The target is an oxidoreductase C-terminal domain-containing protein from Actinomycetes.

Target sequence: MPYVWSDQFGLKIQVAGRTDLADEVVPLHGDGLDGGPVRGTVVGYFAGGELVAVAAFGAARYLPRYRSLVAAGAGPAAVSAVAGELRSAATR

Starting nanobody, numbered sequentially along the chain: QVQLQESGGGLVQSGGSLRLSCAASRNIALVLAWGWYRQAPGNQRELVASITFDGSTNYVDSVKGRFTISRDIAENTVYLQMNSLNPEDTAVYYCKGYALVGSNLDKYWGKGTQVTVSS

This is the structural model for those sequences.
Amino acid sequence: MPYVWSDQFGLKIQVAGRTDLADEVVPLHGDGLDGGPVRGTVVGYFAGGELVAVAAFGAARYLPRYRSLVAAGAGPAAVSAVAGELRSAATR
Amino acid sequence: QVQLQESGGGLVQSGGSLRLSCAASRNIALVLAWGWYRQAPGNQRELVASITFDGSTNYVDSVKGRFTISRDIAENTVYLQMNSLNPEDTAVYYCKGYALVGSNLDKYWGKGTQVTVSS
């Protein structure tokens, strides 16, 4: 999985797919898009109702599942189900 | 092409106020750091104010107490409130964002907005 390290912020950023293709951006994990901590944030990128990219900001553990969904061109329902599953696993 | 767009510049009398805005394109989910820079004719572009994703701010001394940087995360927009303007604040103001676009984390510039302060 390719990743980007920001020396200024100490933040590992990983991307699956192409974020520049997206027409819609959706928070999948964490609160970075709502003013909360950026670390732990995962963002989903949709184009025409298909997941075209996922970016994880200090949240590498989530990327393997989302990489598969990007490869499959998954729809919002499948993405939401995986996100819910991963959130439940994290609270155990 | 254009990832960041400034607005709010214009002509204002000395002592006046302006509020600059800079909005990121909607395919930029998160800007990790914002900066406002300015460039007067014959000068280098200089940092004016910055804000990072954790809310930490920094200001050049000449604007402290007069300028305030802020952001709206939901609108993916940074602002510069400029009060007590004087003619020395006349410049083109640029926003800069540090963001992920495509597969690249890099710094992106807006096209600039002119601020002119008359005496």

All structures and outcomes here are model predictions, untested by experiment.

What do Phe53Met and Asp54Glu do to the binder's CDR2? Phe53 rests against the target's Phe9 and Val38, while Asp54 has no lasting partner. The variant ranks better and becomes the working design. Met53 keeps both contacts, Glu54 remains free, and the binder's Thr52 leaves Phe9. Flexible methionine may fit this hydrophobic patch more comfortably, though either mutation could be responsible.

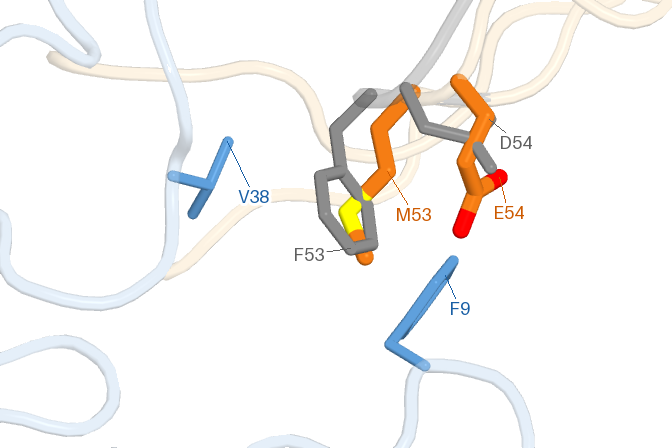
Phe53Met and Asp54Glu near target Phe9 and Val38, with old side chains gray, new ones orange and target residues blue. The close-ups each come from a single predicted structure, whose polar contacts are dashed; a bond that most other predictions lack is treated as absent in the text.

How do Leu30Gly in CDR1 and Tyr98Phe in CDR3 compare? Leu30 meets the target's Leu33, Val38 and Phe57, and Tyr98 meets its Phe9. Predicted affinity is far lower, with no reliable binding arrangement. Glycine probably leaves a hydrophobic space unfilled.

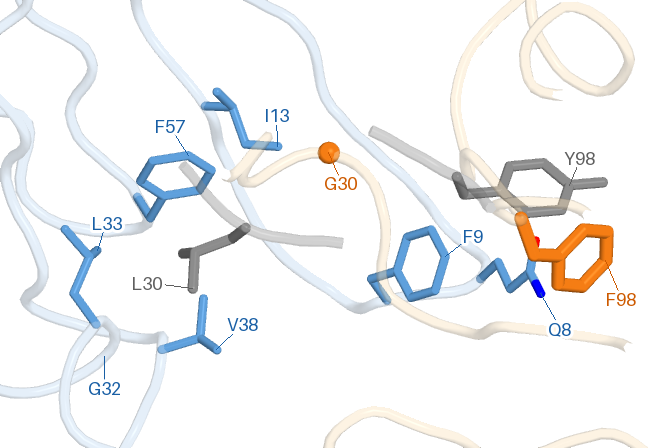
Leu30Gly and Tyr98Phe, overlaid on the earlier pose, near target Phe9, Leu33, Val38 and Phe57.

What about Arg26Tyr, Leu32Ile and Met53Arg in CDR1 and CDR2? Arg26 grazes target Asp23 and Val25, Leu32 touches Phe9, and Met53 touches Phe9 and Val38. This variant ranks far worse and cannot be placed with confidence. Arginine's charge may be unwelcome among Met53's nonpolar neighbours.

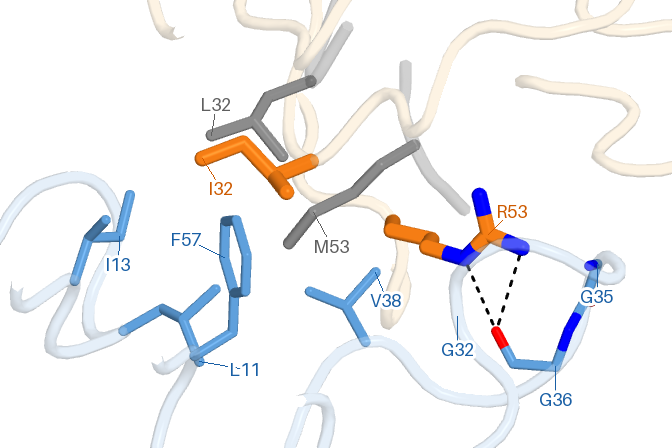
Leu32Ile and Met53Arg near target Ile13, Val38 and Phe57.

Next, what comes of Leu30Trp with Gly102Ser? Leu30 lies against target Leu33, Val38 and Phe57, while Gly102 in CDR3 hydrogen-bonds through its backbone to Thr19. A much weaker binder is expected, and its position is uncertain. Tryptophan may be too bulky, or serine may restrict a backbone turn that glycine allows.

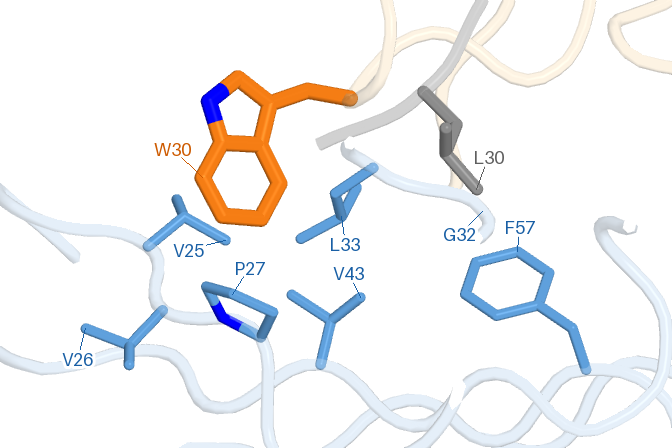
Leu30Trp near target Leu33, Val43 and Phe57.

How does the interface respond to Leu32Trp, Val101Gln and Leu105Tyr? Both leucines contact target Phe9, and Val101 in CDR3 brushes Thr19 and Asp20. Predicted affinity drops sharply, and no dependable complex emerges. Two added aromatic rings could crowd Phe9.

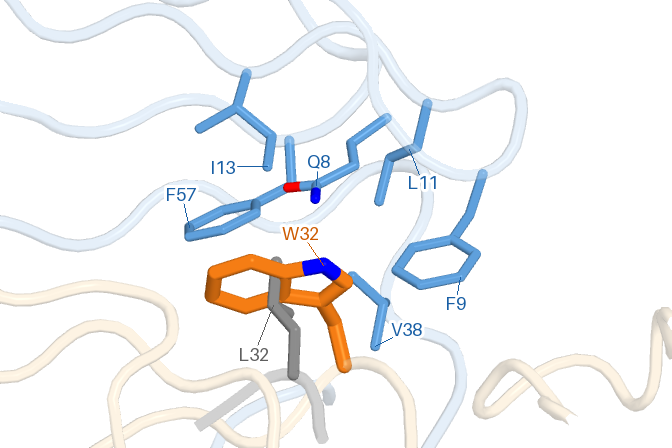
Leu32Trp near target Phe9, Ile13 and Phe57.

What happens with Ala29Ile in CDR1 and Ser103Lys in CDR3? Ala29 sits against target Val43 and Tyr45, and Ser103 skims Val4 and Val15. The pair ranks far worse, without a clear placement. Both side chains grow, perhaps beyond the space available.

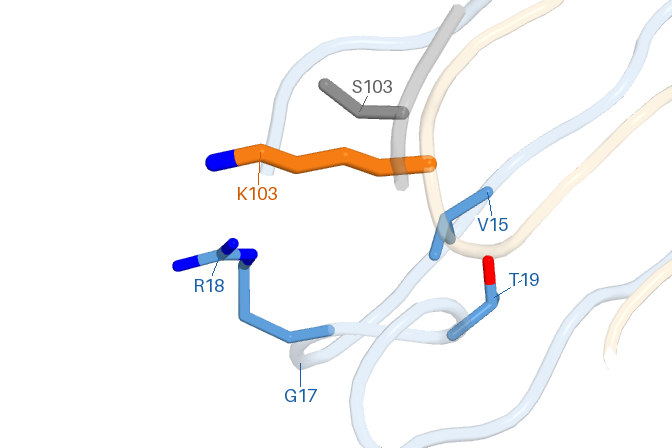
Ser103Lys, overlaid on the earlier pose, near target Val15 and Thr19.

Where do Ile28Thr in CDR1 and Tyr98Asp lead? Ile28 has no consistent target contact, while Tyr98 leans on target Phe9. The variant is expected to be a much stronger binder and becomes the working design. The nanobody shifts, bringing Thr28 against target Ala22, Asp23, Glu24 and Val25, while Asp98 has no steady partner. Binder Arg26 gains a hydrogen bond to Asp20's backbone, Leu30 reaches Val43 and Leu32 reaches Phe57, while Asn27 leaves Ala22 and Ala29 leaves Val43 and Tyr45. Small, polar threonine plausibly suits this acidic stretch, but removing the tyrosine may also permit the shift.

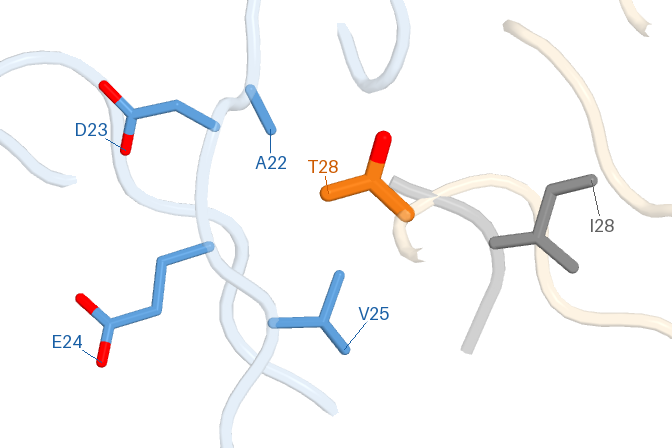
Ile28Thr beside target Ala22, Asp23, Glu24 and Val25.

What follows from Ala33Ser in CDR1 with Gly102Pro and Asn104Lys in CDR3? Ala33 and Asn104 lightly touch target Gln8 and Val4, respectively, and Gly102 bonds to Thr19. The ranking is far worse, and the pose is unresolved. Proline lacks a backbone NH and stiffens the loop, either of which could disturb that bond.

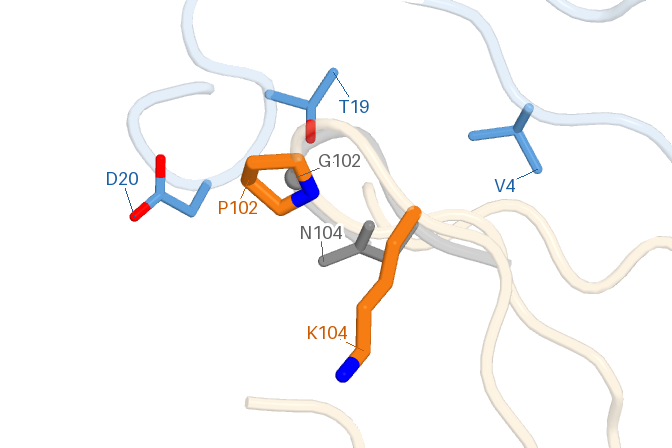
Gly102Pro and Asn104Lys near target Val4, Thr19 and Asp20.

How do Thr28Glu and Ser103Val fare? Thr28 lies along target Ala22 through Val25, and Ser103 grazes Val4 and Val15. Predicted affinity is much lower, with no trustworthy placement. The target's Asp23 and Glu24 may repel the glutamate.

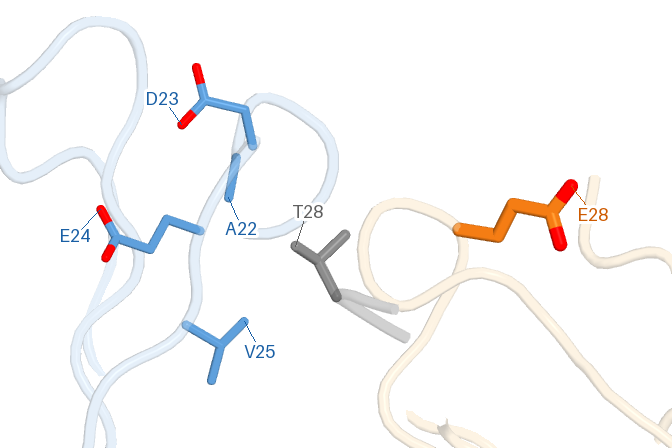
Thr28Glu, overlaid on the earlier pose, near target Asp23 and Glu24.

And Leu32Phe together with Gly102Ser? Leu32 touches target Phe9 and Phe57, while Gly102 bonds to Thr19. This variant ranks far worse and finds no convincing position. Aromatic neighbours do not guarantee room for another ring, although the serine could equally be the cause.

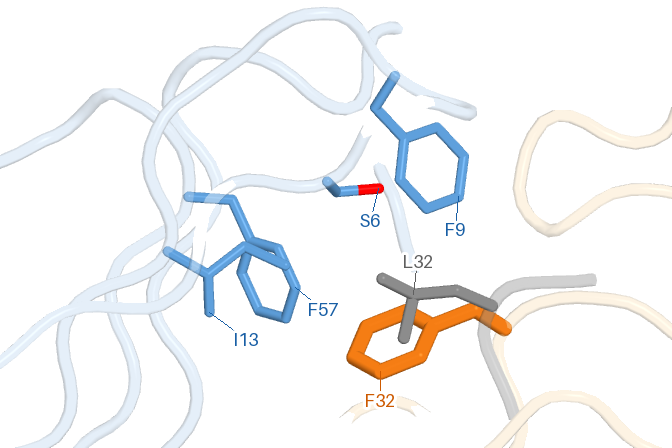
Leu32Phe near target Phe9 and Phe57.

What is the effect of Ala33Leu, Thr52Asn and Val101Tyr, one in each CDR? Ala33 grazes target Gln8, Thr52 contacts Gln8 and Phe9, and Val101 brushes Thr19. Predicted affinity is higher, and all three mutations enter the working design. Binder Leu33 now rests against Gln8, Asn52 keeps threonine's partners, and Tyr101 reaches Asp20. Binder Met53 gains contact with Phe9 and framework Ile73 with Asp34, although Arg26 loses its hydrogen bond. Longer side chains at 33 and 101 plausibly turn glancing contacts into fuller ones.

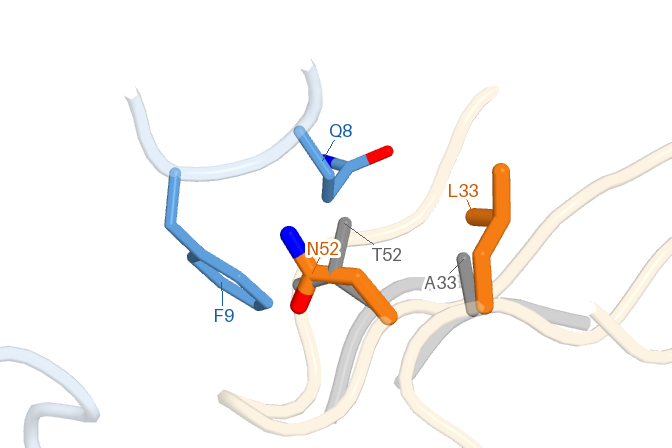
Thr52Asn and Ala33Leu beside target Gln8 and Phe9.

What do Leu32Tyr, Leu100Ile and Gly102Leu bring? Leu32 meets target Phe9 and Phe57, Leu100 in CDR3 meets Ile13 and Val15, and Gly102 bonds to Thr19. The variant is expected to be a far weaker binder. Tyr32 holds no steady contact, Ile100 trades Ile13 for Phe57, and Leu102 keeps the bond while touching Asp20. Binder Asn52 also leaves Gln8, and Met53 leaves Phe9. Loosened packing around Phe9 is a likely cause.

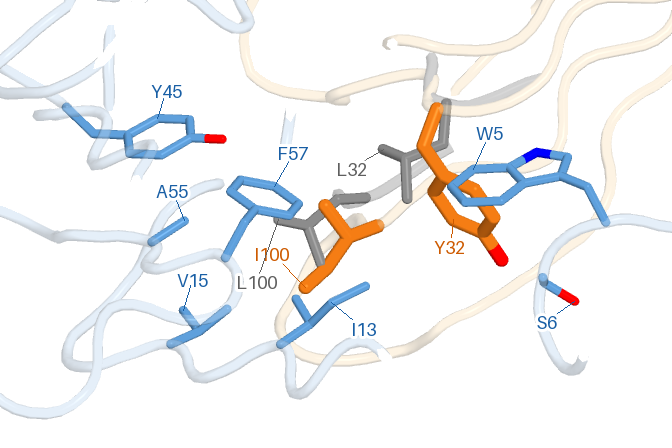
Leu100Ile and Leu32Tyr near target Ile13, Val15 and Phe57.

How about Leu30Arg with Leu105Ile? Leu30 contacts target Leu33 and Phe57, and Leu105 contacts Val4. The result ranks far worse, with its placement in doubt. Burying arginine in a hydrophobic patch is probably costly, and isoleucine's different branching may matter too.

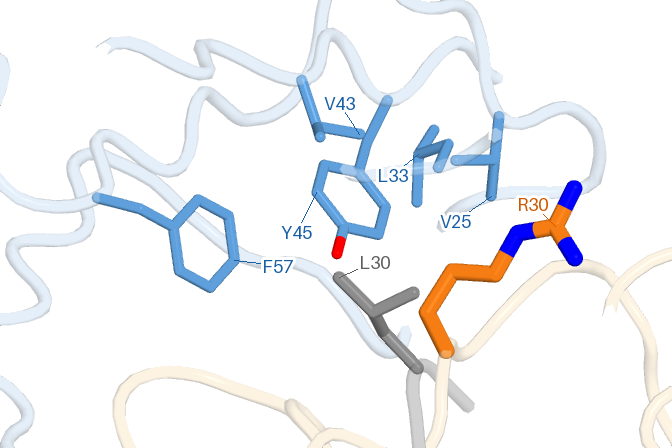
Leu30Arg near target Leu33 and Phe57.

What changes with Leu32Met and Asn52His? Leu32 touches target Phe9 and Phe57, while Asn52 touches Gln8 and Phe9. Predicted affinity falls steeply. Met32 keeps leucine's partners and adds Ile13, but His52 only skims Phe9 and Val38, and binder Met53 and Glu54 both leave Phe9. The histidine ring may unseat CDR2.

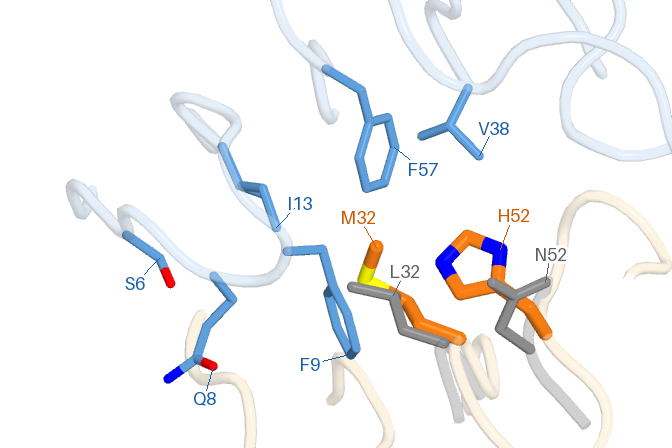
Leu32Met and Asn52His near target Gln8, Phe9 and Phe57.

What do two aromatic mutations, Leu100Tyr and Leu105Phe, do to CDR3? Leu100 rests on target Ile13 and Val15, and Leu105 on Val4. They rank far worse. Tyr100 meets target Tyr3, Val15 and Thr19, and Phe105 meets Tyr3. Binder Leu30 loses target Leu33, and Ile73 loses Asp34. The rings seem to find new partners at the expense of the fit elsewhere.

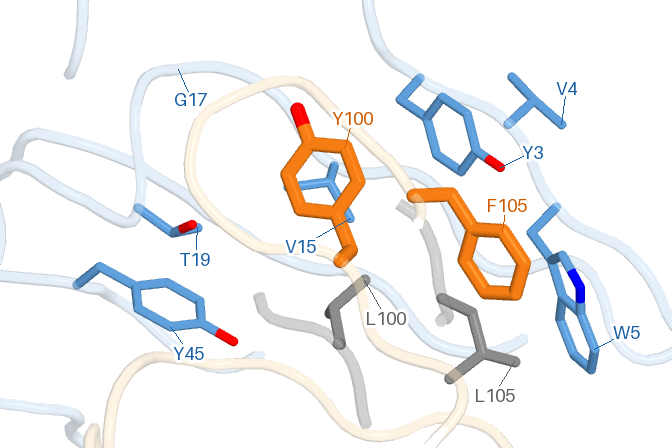
Leu100Tyr and Leu105Phe near target Tyr3, Val4, Val15 and Thr19.

Where do the binder mutations Leu30Tyr, Leu33Arg and Gly102Ser leave things? Leu30 contacts the target's Leu33 and Phe57, the binder's own Leu33 contacts Gln8, and Gly102 bonds to Thr19. A much weaker binder is predicted, with no reliable pose. Position 30 may need leucine's shape, but the other mutations prevent a firm attribution.

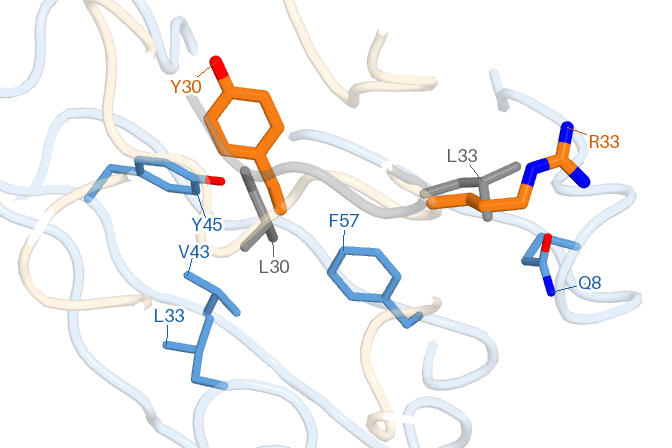
Binder Leu30Tyr and Leu33Arg, overlaid on the earlier pose, near target Gln8, Leu33 and Phe57.

What happens when Asn52Asp and Leu105Lys introduce charges? Asn52 lies against target Gln8 and Phe9, and Leu105 against Val4. The variant ranks far worse and cannot be positioned reliably. Both charges would presumably shed water beside nonpolar side chains with little compensation.

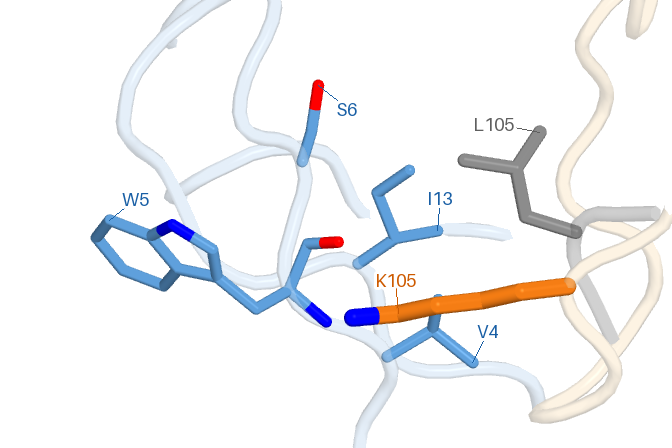
Leu105Lys, overlaid on the earlier pose, near target Val4 and Ile13.

And Asn52Lys with Leu105Ala, at those same contacts with target Gln8, Phe9 and Val4? Predicted affinity is far lower. Lys52 hydrogen-bonds to Gln8's backbone and touches Phe9, and binder Met53 gains Phe57. However, Ala105 has no lasting contact, and binder Glu54 loses Phe9, Pro37 and its hydrogen bond to Val38's backbone. The gains apparently cannot offset those losses.

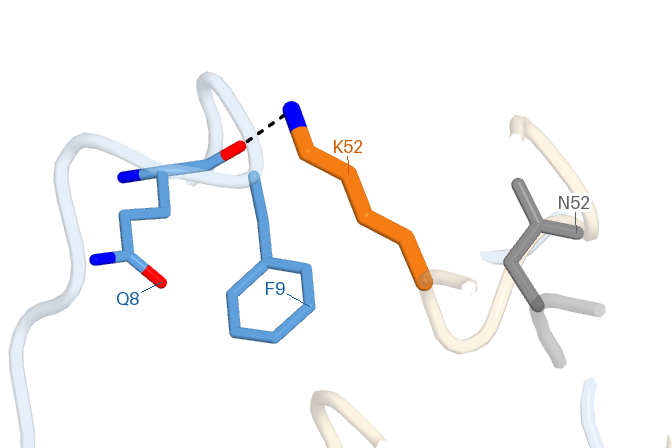
Asn52Lys beside target Gln8 and Phe9.

What do Thr28Ser and Tyr101Ile do? Thr28 runs along target Ala22 through Val25, and Tyr101 meets Asp20. The pair ranks far worse. The nanobody shifts, neither new residue holds a steady contact, and binder Ile73 leaves Asp34. Threonine's methyl group and tyrosine's reach may both help hold the pose.

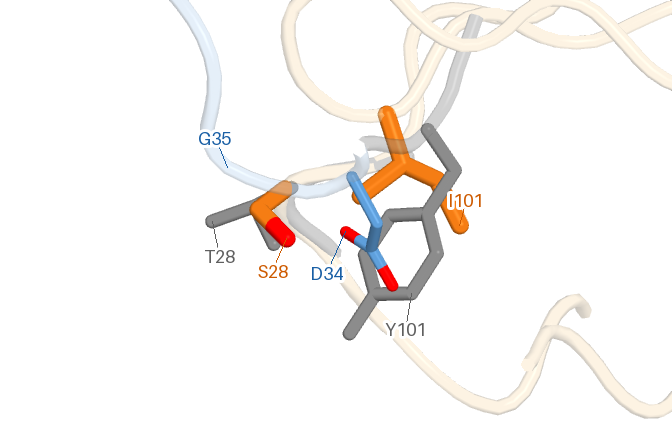
Thr28Ser and Tyr101Ile, with the old binder overlaid on the new pose and target Asp34 and Gly35 drawn.

The best design overall carries Ile28Thr, Ala33Leu, Thr52Asn, Phe53Met, Asp54Glu, Tyr98Asp and Val101Tyr. It ranks far better than the starting nanobody, and its interface is predicted with confidence.

Final sequence: QVQLQESGGGLVQSGGSLRLSCAASRNTALVLLWGWYRQAPGNQRELVASINMEGSTNYVDSVKGRFTISRDIAENTVYLQMNSLNPEDTAVYYCKGDALYGSNLDKYWGKGTQVTVSS

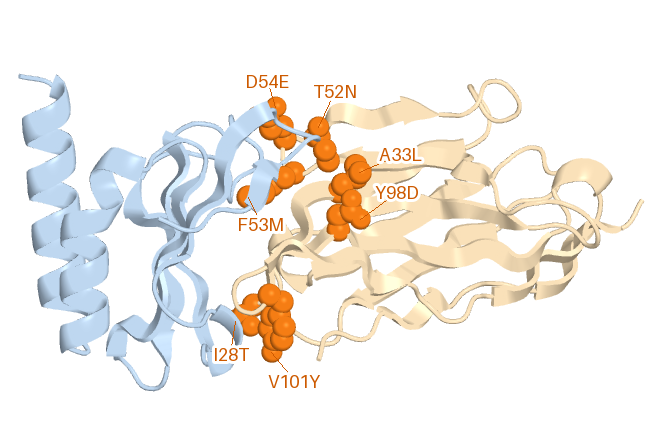
The final complex, with the target pale blue, the binder pale orange and side chains that differ from the start as orange spheres.

Because mutations always come in groups, preferences at single positions are inferences. The predictions favor medium-sized hydrophobic side chains on the target's nonpolar surface: binder Leu30 against Leu33 and Phe57, Leu32 against Phe9 and Phe57, Met53 against Phe9, Gly32, Leu33 and Val38, Leu100 against Ile13 and Val15, and Leu105 against Val4.

Around that core, they favor small, polar Thr28 along target Ala22 through Val25, binder Leu33 and neutral Asn52 at Gln8, and Tyr101 reaching Asp20, with framework Ile73 touching Asp34. Hydrogen bonds link Glu54 to the backbone of target Val38, and the backbone of Gly102 to target Thr19.

They argue against aromatic rings at binder positions 30, 32, 100 and 105, charges at 28, 30, 52, 53 and 105, shrinking Thr28, Leu30 or Leu105, and replacing Gly102. Even conservative swaps of the core leucines appear only in variants that rank far worse, suggesting that shape matters here as much as hydrophobicity.